The starting design was a nanobody of 118 residues, modelled against a thioesterase family protein from Paenibacillus. Every structure described here, and every conclusion about binding, came from computation rather than measurement.

Target sequence: MMESTWEFKVRFGETDMAGIVYYPNFYQWMDSSTHEMLRQTSYPTTILSSIKKGFPLVEAQCKFYHSLRFDDEVQVISKVKDVKNKVVVIEHRFIKKEDQQVVAEGQETRVWVSFAEGNLKAEAIPDDLRQVFMK

Starting nanobody: EVQLQASGGGLVQPGGSLRLSCAASGISISRYFMSWYRQAPGKQREVVATIFLGGMIFYQDSVEGRFTISRDMAKNTVYLQMNSLKPEDTAVYFCNALRFLGGGEDYWGQGTQVTVSS

Predicted complex (target, then binder):
């Protein structure tokens, strides 16, 4: 199953008044990590609109174990957990680099869609993309 | 009882603007792909714009740059701002709420007429 790693540093604006990362940012980071994963395939997010396809989120969840603060360095390990006909499940693990502590774990479910026939439809994940996810 | 109440249509000159609203009840729009479709006389209904759960947006090529879909979670309402209107935008516009999980849910609102005089 495909795995990718993305790294970032927590920005001041991502923290709340207590100096701790405000939880919706984890959802933005899962989304960003998935887009970075797709850059390694023939279907980077930047081209999907031009081929009248999309890979929208249908469900996401996250468990939070420890806090993050401004300027913390974070590694996100993203793995394809399951590949169905039209749907993929991607799991994300957030690691604080300083001490290698897992601070959060999340999961995204995404559906492959087409707009080519004037309607939004779910359709099968392309075979070449499926093969990359399943490696 | 899921209801999607579309409003804001009307008659407008070419180059004019309209703002459509779709007030939802019986569902939370945050859990659905929210779309605007249109159906011109003698044509099949076609998707115009969709806003996905994470805020990603799709526009049909013919409206991109002129139309803006948005939502207000507090009002449970989806909008379509239509600028630089053309006669070919004349159609009945429909709001749609779509959810793939749980066996699928597909709700449609009543249409609102948009007429752009040639």
């Amino acid at each position: 199953m495909m795995e990718s790693t993305w790294e970032f540093k927590v920005r001041f604006g991502e923290t709340d008044m207590a100096g701790i990362v405000y939880y919706p940012n984890f959802y933005q980071w899962m989304d960003s990590s998935t887009h970075e994963m797709l850059r390694q395939t023939s279907y980077p997010t930047t081209i999907l609109s031009s081929i009248k396809k999309g890979f929208p989120l249908v469900e996401a969840q996250c468990k939070f174990y420890h806090s993050l603060r401004f300027d913390d360095e974070v590694q996100v390990i993203s793995k394809v957990k399951d590949v169905k006909n039209k749907v993929v499940v991607i799991e994300h693990r957030f690691i604080k680099k300083e001490d290698q502590q897992v601070v959060a774990e999340g999961q995204e479910t995404r559906v492959w869609v087409s707009f080519a026939e004037g309607n939004l439809k779910a359709e099968a994940i392309p075979d070449d993309l499926r093969q990359v996810f399943m490696k | 009882e899921v209801q999607l109440q579309a409003s804001g249509g009307g008659l407008v000159q070419p180059g004019g603007s309209l703002r459509l609203s779709c007030a939802a009840s019986g569902i939370s729009i945050s859990r659905y792909f929210m779309s605007w479709y249109r159906q011109a006389p003698g044509k099949q209904r076609e998707v115009v714009a969709t806003i996905f759960l994470g805020g990603m947006i799709f526009y049909q090529d013919s409206v991109e740059g002129r139309f803006t879909i948005s939502r207000d979670m507090a009002k449970n309402t989806v909008y379509l701002q239509m600028n630089s209107l053309k006669p070919e935008d004349t159609a009945v516009y429909f709001c749609n709420a779509l959810r793939f999980l749980g066996g699928g849910e597909d709700y449609w609102g009543q249409g609102t007429q948009v007429t752009v005089s040639s």

Residues are numbered sequentially along each chain, not by an antibody scheme. The nanobody covered a largely hydrophobic patch of strand and loop. Its CDR1 residue F33 lay against target P56, L57, V58, V111 and L120. In CDR2, F52 met target P56, F115 and L120, L53 met V58, and F58 met F115. In CDR3, L98 rested on target L120, F100 on V111, V113 and A122, and L101 on V58 and E59.

The binder's framework also took part. Y37 and V47 hydrogen-bonded to the backbone of target L120 and G118, respectively, and both touched N119, while D61 formed a salt bridge with target K52. This design was the first template, meaning the best design so far, on which each variant was built and against which it was judged.

The F58W+G103N+E105L variant of the binder was predicted to lose affinity. Tryptophan at CDR2 position 58 touched target F115 as phenylalanine had, so the larger ring found no new partner. CDR3 positions 103 and 105 had no steady contact before or after, and the contacts left the loss unexplained.

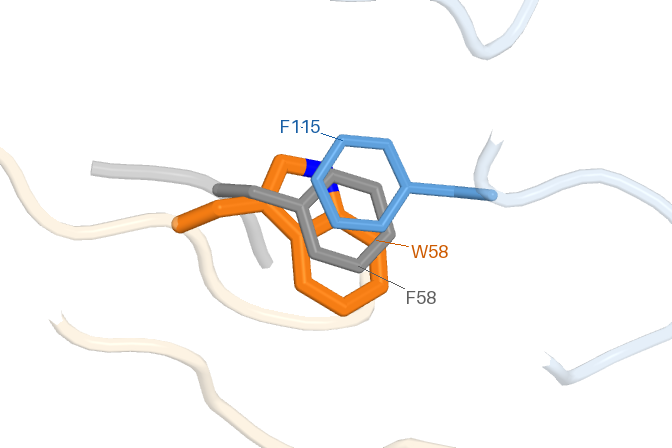
Binder mutation F58W beside target F115, with the old side chain in gray, the new one in orange and the target in blue. In every panel, a dashed line is a polar contact in that particular model; the text counts only contacts that most of the models share.

The F33N+L53H+F58S mutations were predicted to compromise affinity severely, leaving no reliable pose. Three hydrophobic side chains became polar, including F33 at the center of the patch. Asparagine, histidine and serine were probably poor cover for the nonpolar surface around target V58, F115 and L120, though their separate effects could not be told apart.

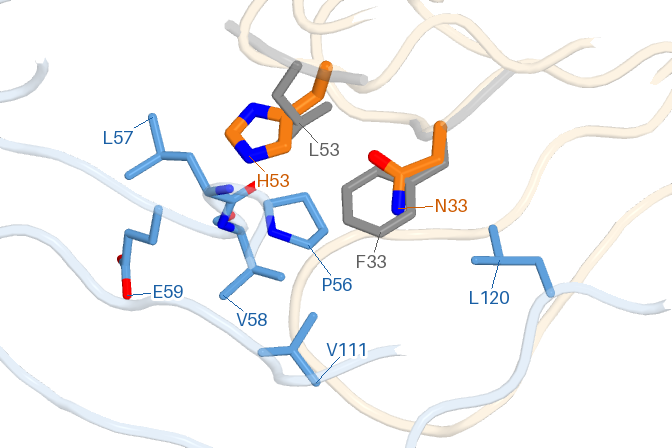
F33N and L53H laid onto the template's pose, near target P56, L57, V58, V111 and L120.

For the F33W+L53Y variant, the modelled interface bound worse. W33 reached target V113 but gave up L57, and Y53 touched L57 instead of V58. Elsewhere, binder Y37 lost its packing on N119, L98 on L120, and F100 on V113. The bulkier rings may have pushed neighboring side chains off the target.

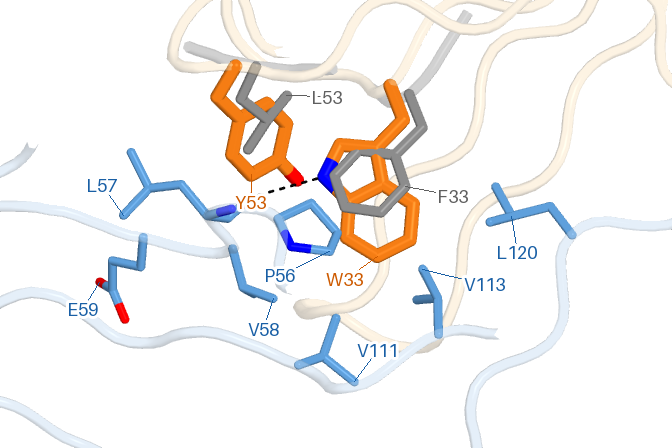
F33W and L53Y among target P56, L57, V58, V111, V113 and L120.

Compared with the template, F58W+E105L was computed to be negative for binding. W58 again met target F115, L105 made no steady contact, and binder V47 stopped packing against target G118. This was the first variant without G103N, so that mutation was not needed for a loss. Either of the other two could have been responsible.

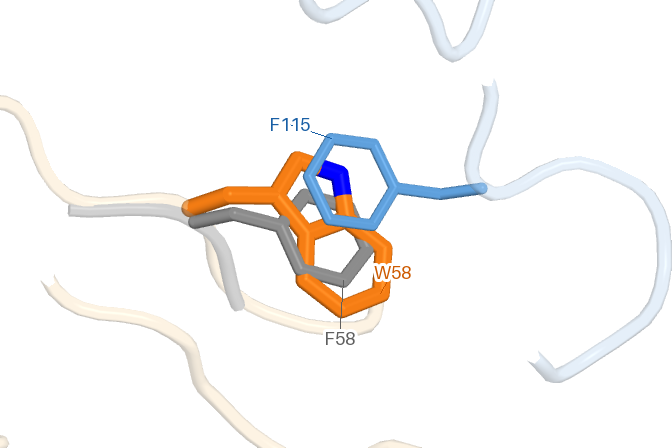
F58W next to target F115.

Introduced into the template, F52L+F58V greatly loosened predicted binding, and no dependable pose emerged. Both CDR2 rings had lain against target F115, with F52 also covering P56 and L120. Leucine and valine are hydrophobic too, which suggests that size or a flat aromatic face mattered at one or both positions.

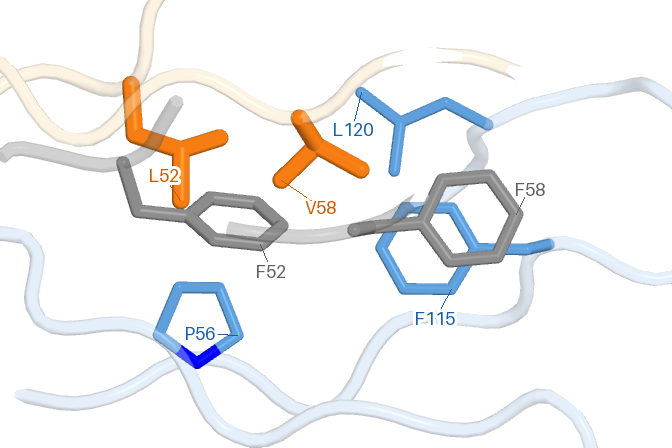
F52L and F58V with target P56, F115 and L120.

With F58Y+F100D, the binder was predicted to hold the target far less firmly and could not be placed with confidence. F58Y added a hydroxyl to the ring beside target F115, while F100D put a charge where a ring had met V111, V113 and A122. Burying a carboxylate without a polar partner is costly, making aspartate the likelier cause, though it was not tested alone.

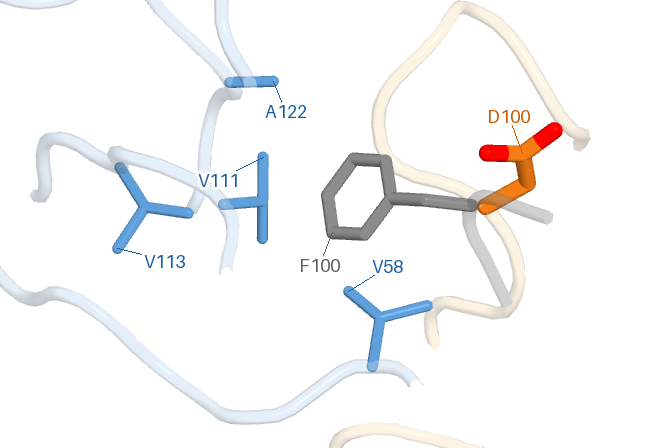
F100D facing target V58, V111, V113 and A122.

The F100L+G103E+G104V variant was predicted to gain affinity, and it became the template. L100 kept target V111 and A122 but released V113, while E103 and V104, like the glycines before them, made no steady contact. Binder M56 in CDR2 now touched target P56, and V47 lost its contact with N119. Leucine may have fitted more comfortably, or replacing two flexible glycines may have steadied CDR3.

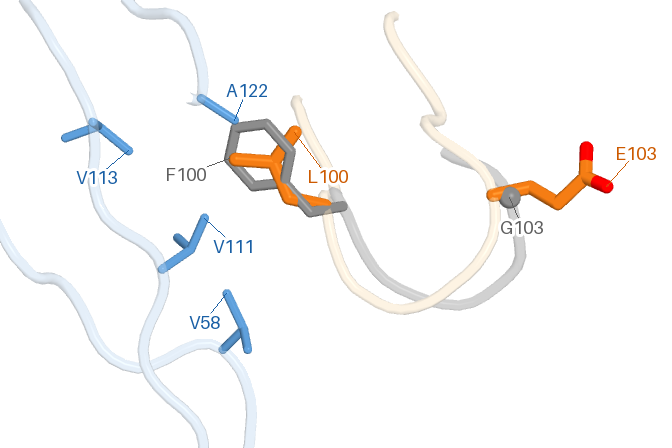
F100L and G103E, shown with target V58, V111, V113 and A122.

The L53I+L100F+V104G mutations were predicted to compromise affinity. I53 still touched target V58, F100 met the same V111 and A122 as leucine, and binder V47 regained N119. Position 104 remained without a steady partner, so the contacts offered little explanation. Two of the three newly adopted mutations had been reversed, hinting that at least one was useful, but the change in branching at 53 could also have hurt.

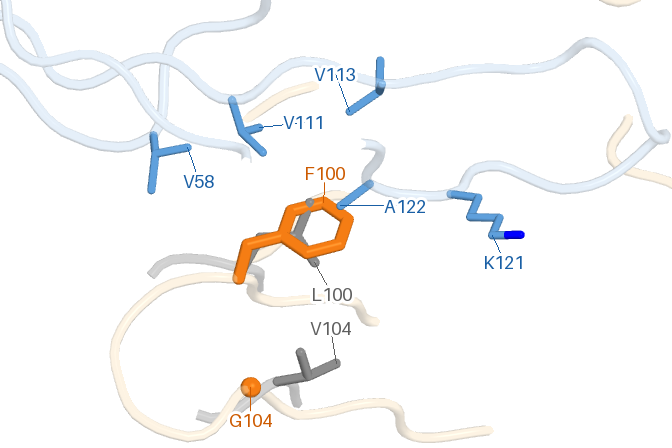
L100F and V104G, shown with target V58, V111, V113, K121 and A122.

For M56I+L98R+L100M, the interface was expected to bind far worse, and no convincing pose was found. The substitutions at binder 56, against target P56, and at 100, against V111 and A122, stayed hydrophobic. Arginine at 98, however, replaced a leucine resting on target L120, and a charge there was the most plausible problem.

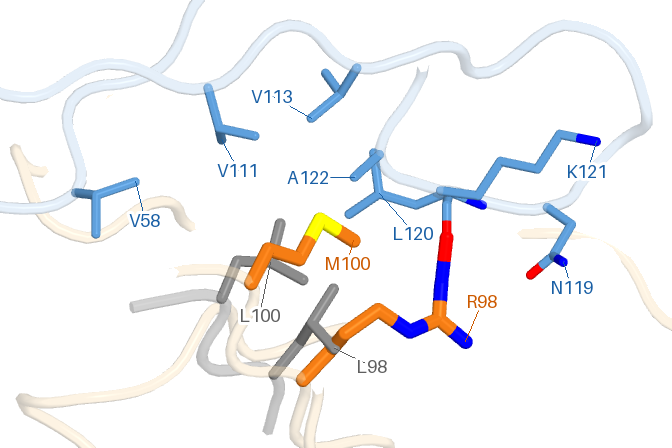
L100M and L98R near target V111, V113, N119, L120 and A122.

Against the template, F52Y+L53P+L98A was computed to be strongly negative for binding, with no trustworthy pose. Tyrosine brought a hydroxyl toward target P56, F115 and L120, proline constrained the CDR2 backbone beside V58, and alanine removed most of the side chain that had reached L120. Any of these might have disrupted the fit.

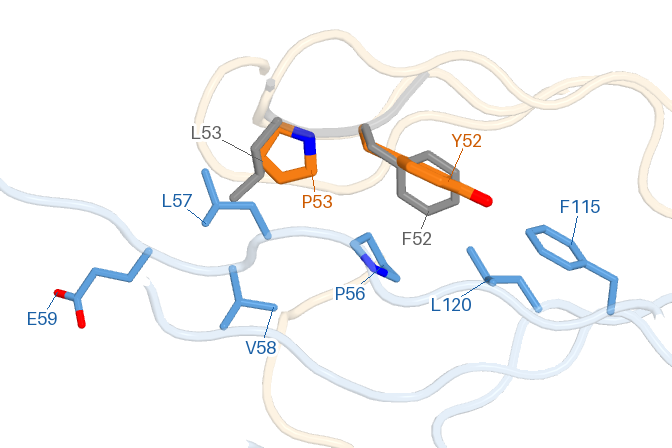
F52Y and L53P superimposed on the template's pose, near target P56, V58, F115 and L120.

Built into the template, F58L+L98K sharply loosened predicted binding and left the pose uncertain. The binder lost an aromatic ring beside target F115 and again placed a positive charge by L120. Arginine, alanine and lysine at 98 had now all accompanied large losses, consistent with a need for nonpolar bulk there, although each came with other mutations.

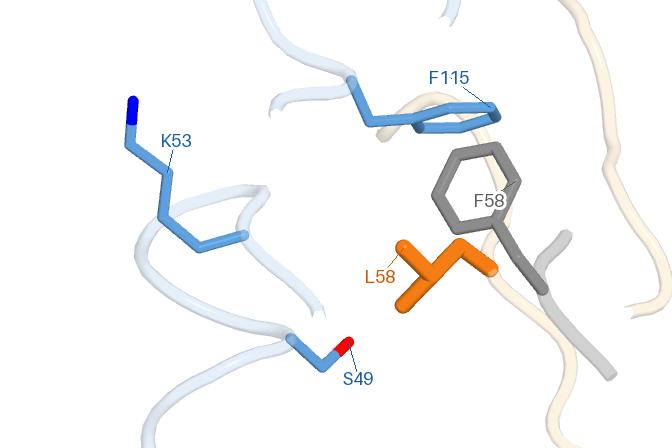
F58L near target S49, K53 and F115.

With F58V+L100T, the modelled binder held the target much less firmly and had no well-defined pose. Valine offered target F115 less surface than phenylalanine had, and threonine brought a shorter, polar side chain to V111 and A122. Both probably thinned the hydrophobic contact.

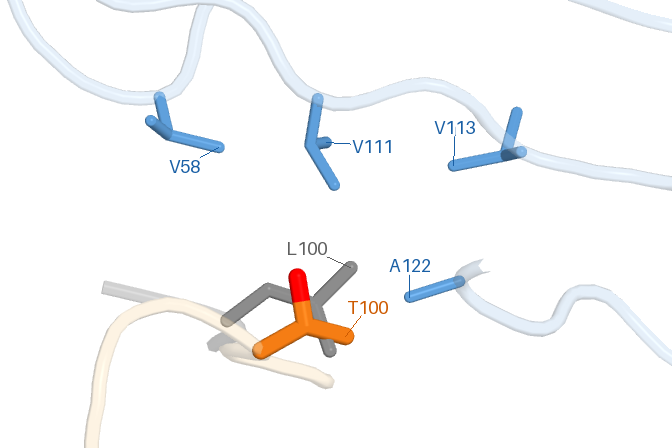
L100T laid onto the template's pose, beside target V58, V111, V113 and A122.

The Y32F+I57T+L100F variant was predicted to lose affinity. Binder positions 32 in CDR1 and 57 in CDR2 had no steady contact in either form. F100 kept target V111 and A122 and added V58, but binder L101 lost V58 and M56 lost target P56. The ring may have displaced its neighbor, trading one contact for another.

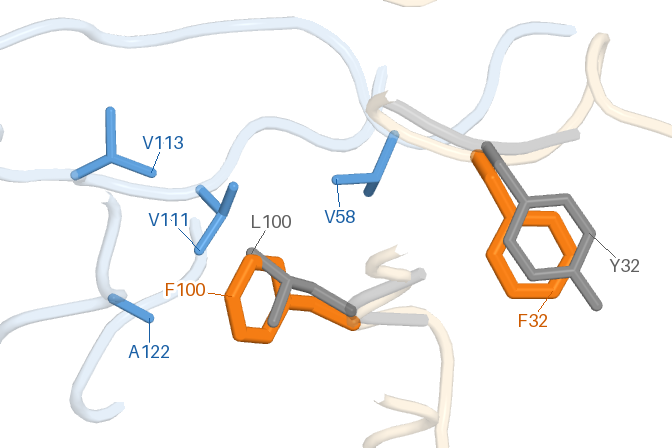
L100F and Y32F, shown with target V58, V111, V113 and A122.

The L53M+L100I mutations were computed to reduce affinity for the target. M53 still met target V58 and I100 still met V111 and A122, while binder M56 lost target P56. Because the mutated positions kept their partners, the loss may have reflected side-chain shape, with leucine fitting better at one or both.

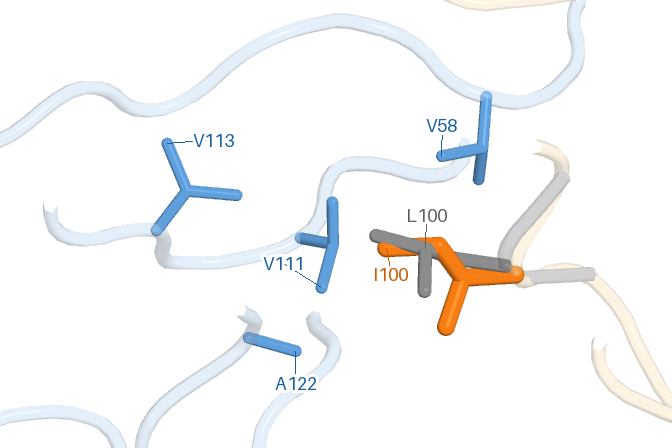
L100I beside target V58, V111, V113 and A122.

For L53P+F58L, the predicted interface bound far worse, and no pose could be trusted. Both mutations had appeared in earlier large losses, and here they sufficed with binder F52 and L98 intact. Proline may have distorted CDR2 near target V58, and leucine may have covered F115 poorly.

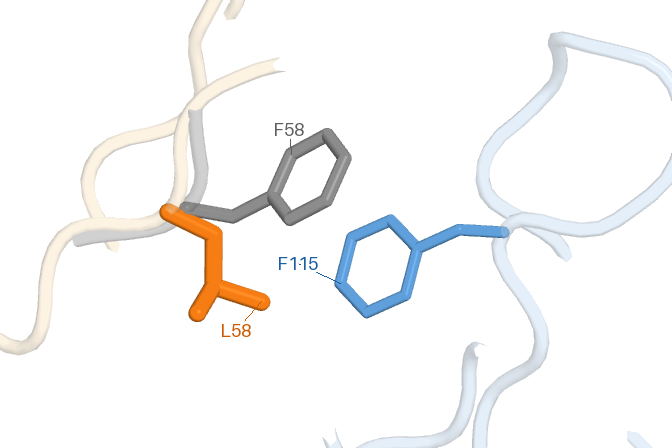
F58L superimposed on the template's pose, next to target F115.

Compared with the template, Y32F+M56E was computed to be positive for binding, and both mutations were kept. F32, like the tyrosine, had no steady contact. E56 gave up methionine's packing on target P56 and lay close to D31, a like charge that would ordinarily repel it. The contacts therefore did not explain the gain, and neither mutation could be credited alone.

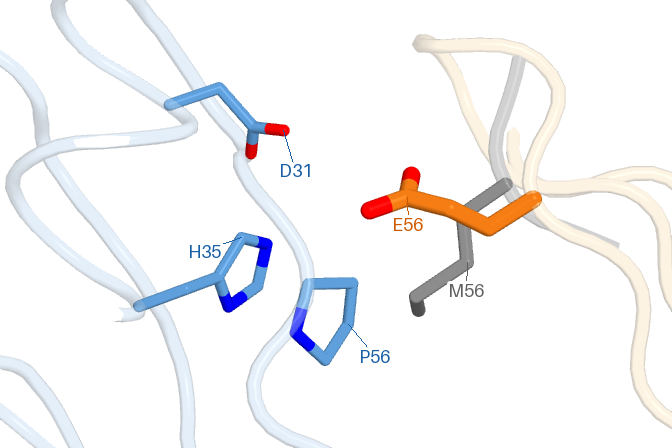
M56E near target D31, H35 and P56.

That variant was the best overall, carrying Y32F+M56E+F100L+G103E+G104V relative to the start. It was predicted to bind far better than the starting design, with moderate confidence in the modelled interface.

Final nanobody: EVQLQASGGGLVQPGGSLRLSCAASGISISRFFMSWYRQAPGKQREVVATIFLGGEIFYQDSVEGRFTISRDMAKNTVYLQMNSLKPEDTAVYFCNALRLLGEVEDYWGQGTQVTVSS

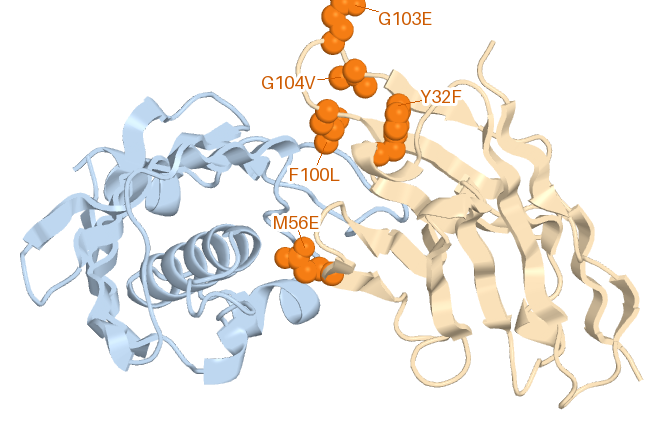
The final complex, with the target in pale blue, the binder in pale orange and side chains that differ from the start as orange spheres.

The predictions favored a binder that covered the target's hydrophobic patch with closely fitted side chains. That meant phenylalanine at binder 33 and 52, over target P56 and L120, and at 58, against F115. It meant leucine at binder 53 and 101 by target V58, at 98 on L120, and at 100 against V111 and A122. The backbone hydrogen bonds from binder Y37 and V47 and the D61 salt bridge to target K52 persisted, but those positions, like 101, were never varied. Binder F32, E56, E103 and V104 accompanied the predicted gains without a clear benefit in contacts.

Since mutations always came in groups, the cautions for individual positions remain inferences. The predictions disfavored polar or charged side chains at binder 33, 53, 98 and 100, bulkier rings at 33, 53 and 58, smaller side chains at 52, 58 and 98, and proline at 53.